The binder, a nanobody, covers a largely helical face of coenzyme PQQ synthesis protein D (PqqD) from Cecembia lonarensis, along with neighbouring strands and loops. This surface mixes acidic side chains with polar and hydrophobic ones. All structures and binding effects described here, however plausible, are computed rather than measured.

Target sequence: MHKSIQKETMKVKAESVYRVQEERILFTELGDEGVIYDMGKNDYFSLNETYCSIFLKIRKGLGMAGIVQELVEEYAVDQATCEKEVRDVIQELMKRGFIHEVVA

Starting binder: QVQLQESGGGLVQAGGSLRLSCAASGNIINFNAMGWYRQAPGKERELVAGIYRSGKTKYADSVKGRFTISRDNAKNTVYLQMNSLKPEDTAVYYCAVSVSFGSYRESDMAYWGQGTQVTVSS

Backbone model:
Amino acid sequence: MHKSIQKETMKVKAESVYRVQEERILFTELGDEGVIYDMGKNDYFSLNETYCSIFLKIRKGLGMAGIVQELVEEYAVDQATCEKEVRDVIQELMKRGFIHEVVA
Amino acid sequence: QVQLQESGGGLVQAGGSLRLSCAASGNIINFNAMGWYRQAPGKERELVAGIYRSGKTKYADSVKGRFTISRDNAKNTVYLQMNSLKPEDTAVYYCAVSVSFGSYRESDMAYWGQGTQVTVSS
């Protein structure tokens, strides 16, 4: 059964894992930042350093908990602040269709 | 609400030094990156130096090796030590605080100081 988005419940749990929609987008690094070209919409999305860092960790296979753990170490940011920013970024990337959750 | 107070600007001879300070007060957002921008007459505002909570720094190429950014977390204050000043360093210097823990993009700056003038005479 195809999982519906009509509830618009975008759960970002600690154990969640995500995958990049490689067939829809092209990603380019620009120093610490990046750009996504959305081939489906023929449009560009600019990634600041925070977005880019999170996107790259998703691309290498880290889930929510792993992403937060690495960022807390790298930026010396507190756990709660980091979780909120990561959650917000993941929700936006999912909303735009650039990533999807891997469902067991 | 966050308020930023710059100090330490002024007039200096080429080759001289200045030390800028920026104190943050109010409802301070923990773990925000803080930094310095500058705007010379007729130019766009540019990042000069930034410092992350981790202590990691970044610098514009034009100031690398001459300027040093540092922070005092207990005082929520950042400093910019500017050595070997050149006339092209003449600008209004702004302190800014990012909305994100990891971005120094100008559009991501939530709070700005009023600016302090730095003038380097030849």

Numbering is sequential along each chain, not by an antibody scheme. The binder engages the target through CDR2 and CDR3. Each variant is made from, and compared with, the reference, meaning the best design so far.

## Variant 1

Bearing Y52->H in CDR2 and F101->I in CDR3, the binder is predicted to bind far less strongly. In the reference, Y52 hydrogen-bonds to target E49 and rests against target Y75, while F101 nestles among target T50, L71, Y75, V77 and E85. Both replacements are smaller, but the variant cannot be placed reliably, and their effects cannot be separated.

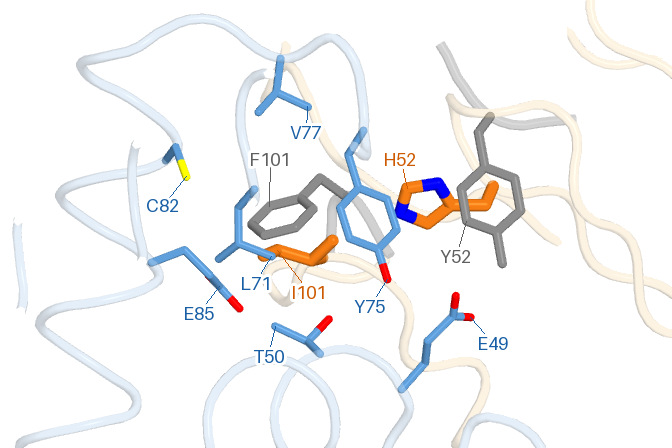
Y52->H and F101->I near target E49, T50, L71, Y75 and V77, with old side chains gray, new ones orange and target residues blue. Throughout, dashed lines are the polar contacts of just the one model drawn; the text follows the consensus of the predictions, so the two can differ.

## Variant 2

The F101->I variant is predicted to bind far worse. Again no dependable binding position emerges, so this edit suffices for a large loss. Isoleucine is hydrophobic too, but probably cannot fill the space the flat ring occupies.

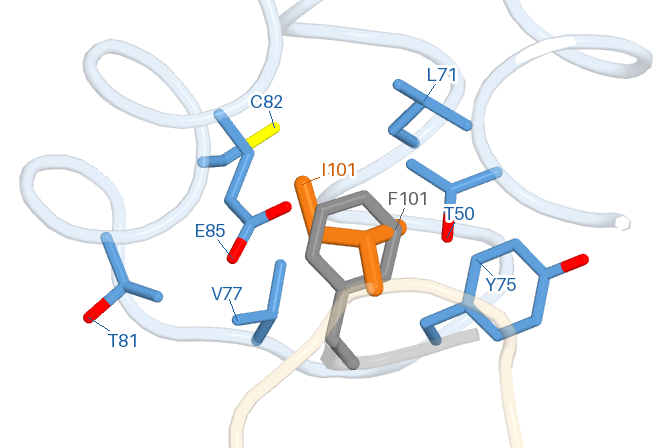
F101->I among target T50, L71, Y75, V77 and E85.

## Variant 3

Following K58->N in CDR2 and R105->D in CDR3, predicted binding is greatly reduced. K58 forms salt bridges with target D32 and E49. R105 forms one with target E33 and hydrogen-bonds to target S46 and the L47 backbone. The variant's placement is uncertain. Removing two positive charges and adding a negative one plausibly suits this acidic patch poorly, though neither edit is tested alone.

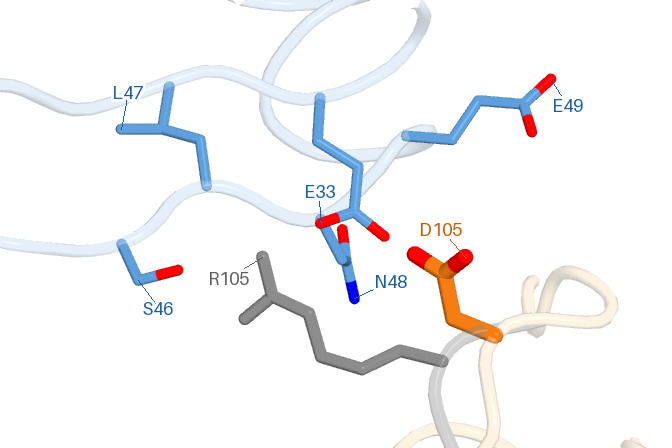
R105->D, laid onto the earlier design's pose, near target E33, S46, L47 and N48.

## Variant 4

With Y104->F in CDR3, predicted affinity rises. Neither ring keeps steady contact with the target, so the contacts do not explain why removing the hydroxyl helps. The edit is carried forward into the reference.

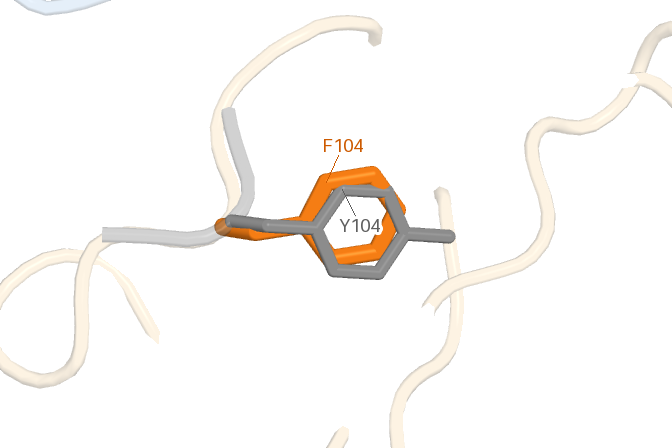
Y104->F, with no target residue close enough to be drawn.

## Variant 5

When F101->I is made on the new reference, recognition of the target is expected to deteriorate sharply. Isoleucine keeps contact with target T50, V77 and E85, including the backbone hydrogen bond to E85, but loses target L71 and Y75. Elsewhere, binder N32 meets target V77, and binder K56 gains salt bridges with target E49 and E74. These gains apparently cannot make up for a poorly filled pocket.

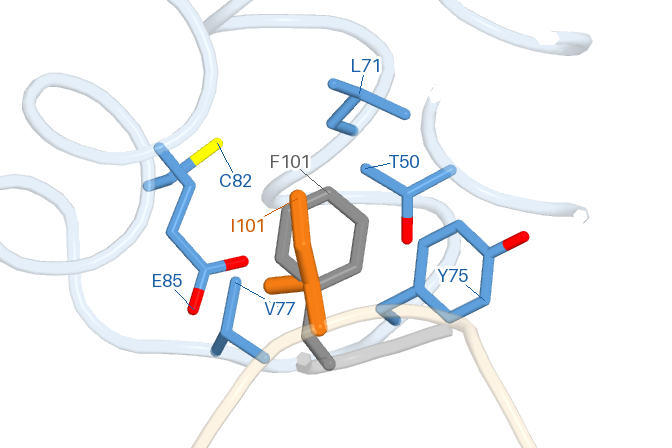
F101->I among target T50, L71, Y75, V77 and E85.

## Variant 6

For G102->Q in CDR3, the prediction is a much looser binder than the reference. The glycine backbone hydrogen-bonds to target T50, whereas glutamine only grazes that residue. Neighbouring F101 gains contact with target C82 but loses its backbone hydrogen bond to target E85, and binder R105 loses packing against target E33. The long side chain probably displaces a loop that needs to lie close.

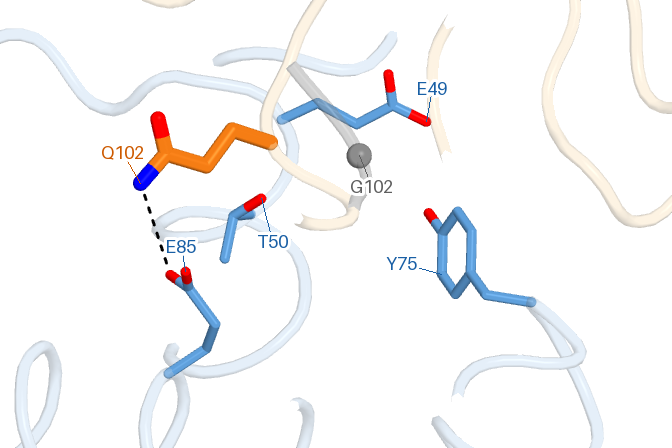
G102->Q near target E49, T50, Y75 and E85.

## Variant 7

Bearing V99->A and G102->A, both in CDR3, the binder is predicted to bind more strongly. Position 99 only brushes target E85, before and after. A102 keeps the backbone hydrogen bond to target T50 and now sits against target E49, T50 and Y75, while binder S54 gains a backbone-to-backbone hydrogen bond with Y75. A methyl group may fill a small gap, but neither edit is isolated. Both enter the reference.

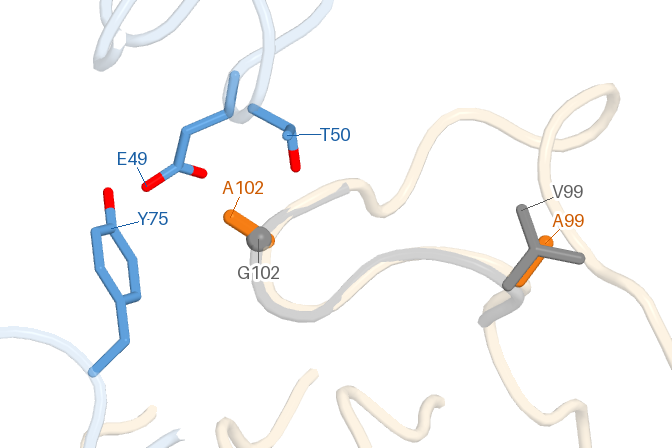
G102->A and V99->A, with target E49, T50 and Y75.

## Variant 8

The F101->L variant is predicted to bind far worse. Leucine reaches the same target residues as phenylalanine and keeps the backbone hydrogen bond, although binder Y52 loses packing against target E49. The contacts explain little of so large a drop. Together with the isoleucine results, it suggests that the site needs the ring's size and flat shape.

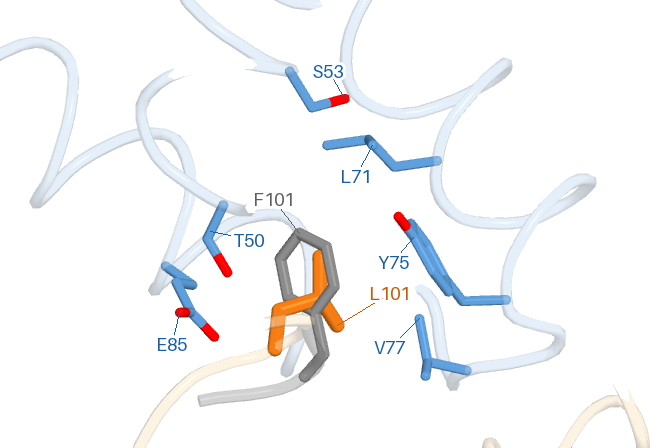
F101->L among target T50, L71, Y75, V77 and E85.

## Variant 9

Following S100->I in CDR3, predicted binding is greatly reduced. Serine hydrogen-bonds to target T50 and E85, which the isoleucine side chain cannot do, and its branching close to the backbone may crowd the loop. With no reliable model of the complex, the cause remains uncertain.

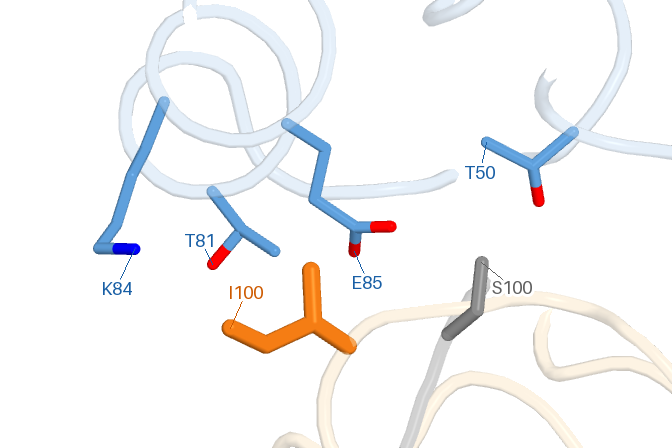
S100->I, laid onto the earlier design's pose, near target T50, T81, K84 and E85.

## Variant 10

With S54->P in CDR2 and S100->G in CDR3, predicted affinity falls steeply. S54 lies against target Y75 and shares a backbone hydrogen bond with it. Proline lacks an amide hydrogen and constrains the backbone, while glycine removes the hydroxyl at 100 and adds flexibility. Either could contribute, and the variant has no trustworthy placement.

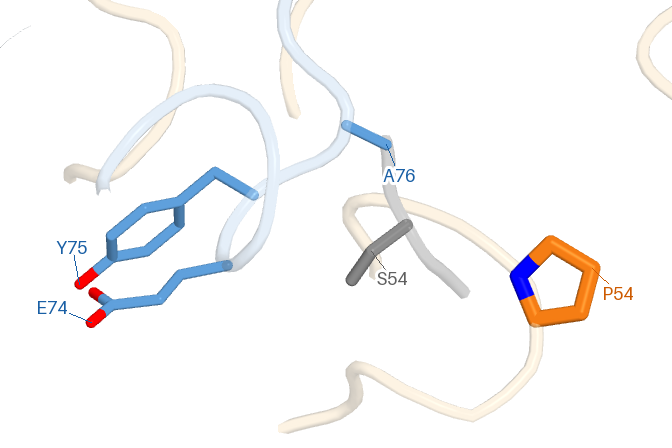
S54->P, laid onto the earlier design's pose, near target E74, Y75 and A76.

## Variant 11

When Y52->F and R53->Y are made in CDR2, recognition is expected to deteriorate sharply. F52 still meets target Y75 but, lacking a hydroxyl, loses target E49. Y53 rests on target A76 instead of hydrogen-bonding to its backbone. Binder F31 gains contact with target V77, but the S54 backbone bond and the contact between A102 and target E49 disappear. Lost hydrogen bonds are a plausible cause, though neither edit can be singled out.

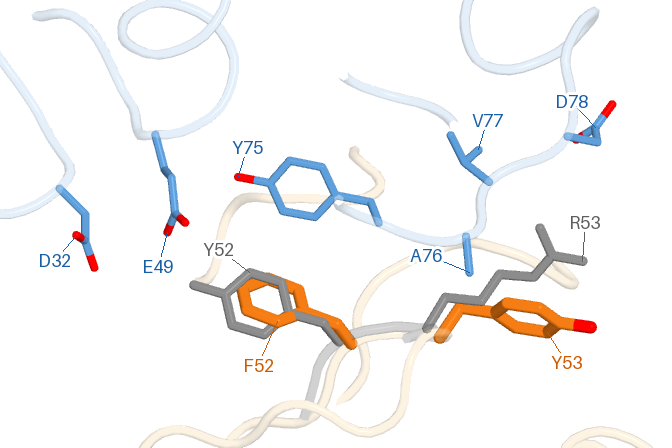
Y52->F and R53->Y near target E49, Y75, A76 and V77.

## Variant 12

For A99->L, the prediction is a looser binder than the reference. Both side chains make only glancing contact with target E85, so the interface offers no clear explanation. Added bulk may affect how CDR3 itself is arranged.

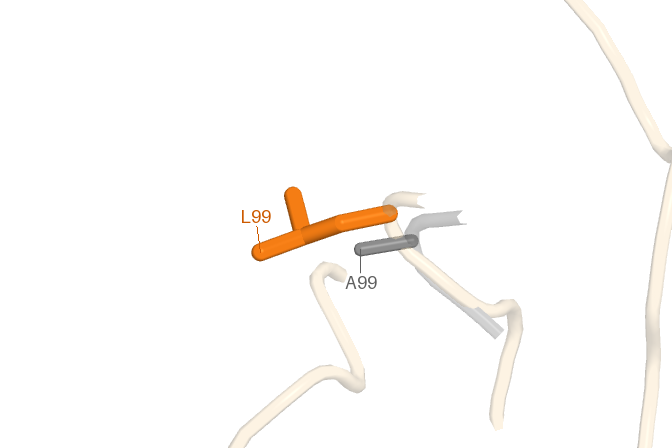
A99->L, with no target residue close enough to be drawn.

## Variant 13

Bearing A102->S, the binder is predicted to bind less strongly. Serine stays against target E49 and Y75 and hydrogen-bonds to the side chain and backbone of target T50. It gives up packing against T50, however, and binder Y52 loses packing against E49. In this tight space, a hydroxyl may cost more to bury than its bonds return.

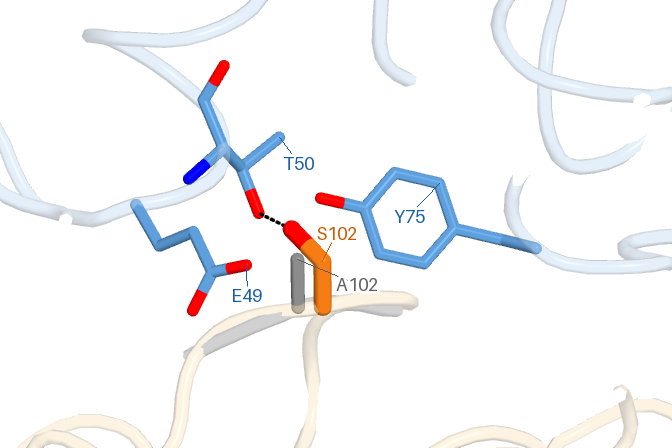
A102->S near target E49, T50 and Y75.

## Variant 14

The variant with S54->D in CDR2 and S103->A in CDR3 is predicted to bind far worse. Aspartate would bring a negative charge beside target Y75 and close to target E74, while alanine strips the hydroxyl from a residue that lies against target N48. Charge repulsion is plausible, but the complex cannot be modelled with confidence and neither edit is isolated.

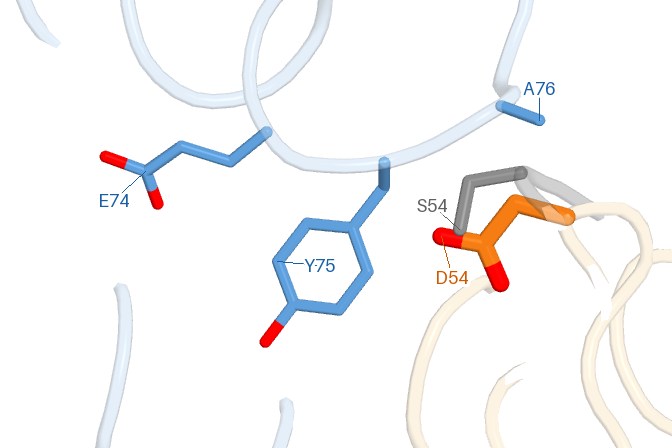
S54->D near target E74, Y75 and A76.

## Variant 15

Following A102->T, predicted binding is greatly reduced. Threonine retains contact with target E49, T50 and Y75 and hydrogen-bonds to T50 as serine does. Binder F101 gains contact with target C82, as in the glutamine variant, and binder S54 loses its backbone bond to Y75. The results at 102 suggest that anything larger than a methyl disturbs the fit.

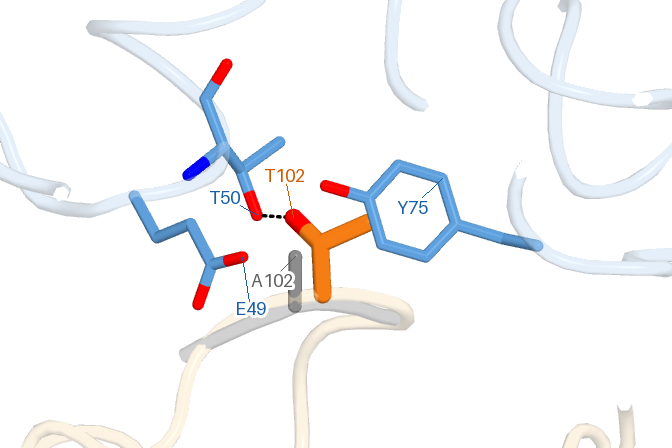
A102->T near target E49, T50 and Y75.

## Variant 16

With S100->Y, predicted affinity rises. Tyrosine trades serine's hydrogen bonds to target T50 and E85 for ring contacts with target T50 and Y51. Binder K56 gains salt bridges with target D32 and E49, and A102 exchanges packing against T50 for a backbone-to-backbone hydrogen bond. The serine bonds are thus replaceable, and the contrast with isoleucine suggests that a flat ring able to reach Y51 is what helps. The edit is kept.

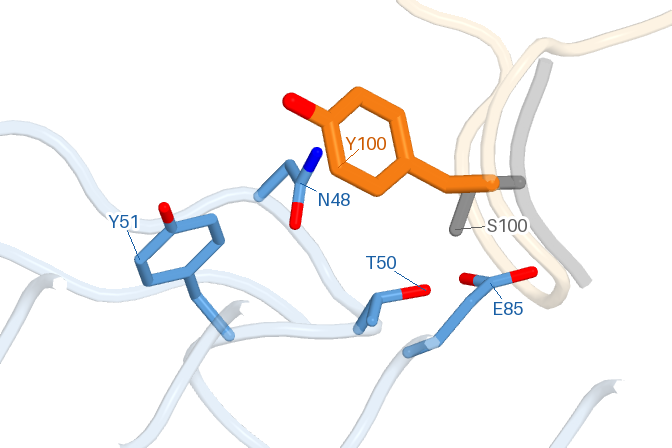
S100->Y near target N48, T50, Y51 and E85.

## What the predictions favor

The best design combines V99->A, S100->Y, G102->A and Y104->F. It is predicted to bind far better than the starting binder, with a confidently modelled interface.

Final binder: QVQLQESGGGLVQAGGSLRLSCAASGNIINFNAMGWYRQAPGKERELVAGIYRSGKTKYADSVKGRFTISRDNAKNTVYLQMNSLKPEDTAVYYCAVSAYFASFRESDMAYWGQGTQVTVSS

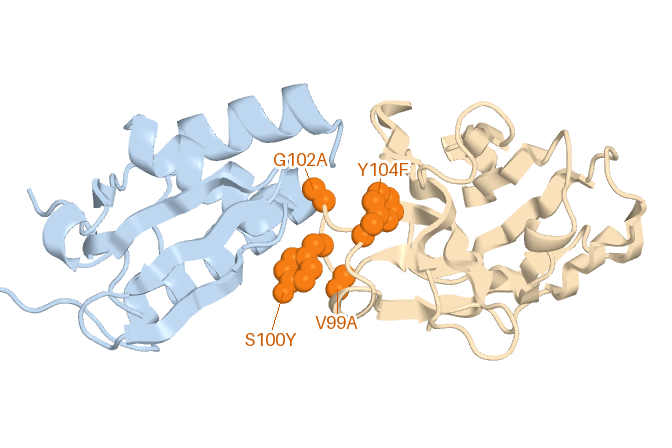
The final complex, with the target pale blue, the binder pale orange and side chains that differ from the start as orange spheres.

The predictions favor an interface centred on binder positions 100 to 102: tyrosine at 100 against target T50 and Y51, phenylalanine at 101 in the pocket lined by target T50, I54, L71, Y75, V77 and E85, and a small alanine at 102. They also favor alanine over leucine at 99 and phenylalanine over tyrosine at 104, for reasons the contacts do not reveal.

Around this core, binder K56, K58 and R105 pair with the acidic target residues D32, E33 and E49. Binder Y52 and S54 hydrogen-bond to target E49 and Y75, while binder S103 and D108 meet target N48. These residues appear worth keeping, though they are edited only in pairs or not at all.

The predictions disfavor isoleucine or leucine at 101, isoleucine at 100, and larger or polar side chains at 102, even ones that add hydrogen bonds. More tentatively, they disfavor adding negative charge or removing positive charge opposite the target's acidic residues.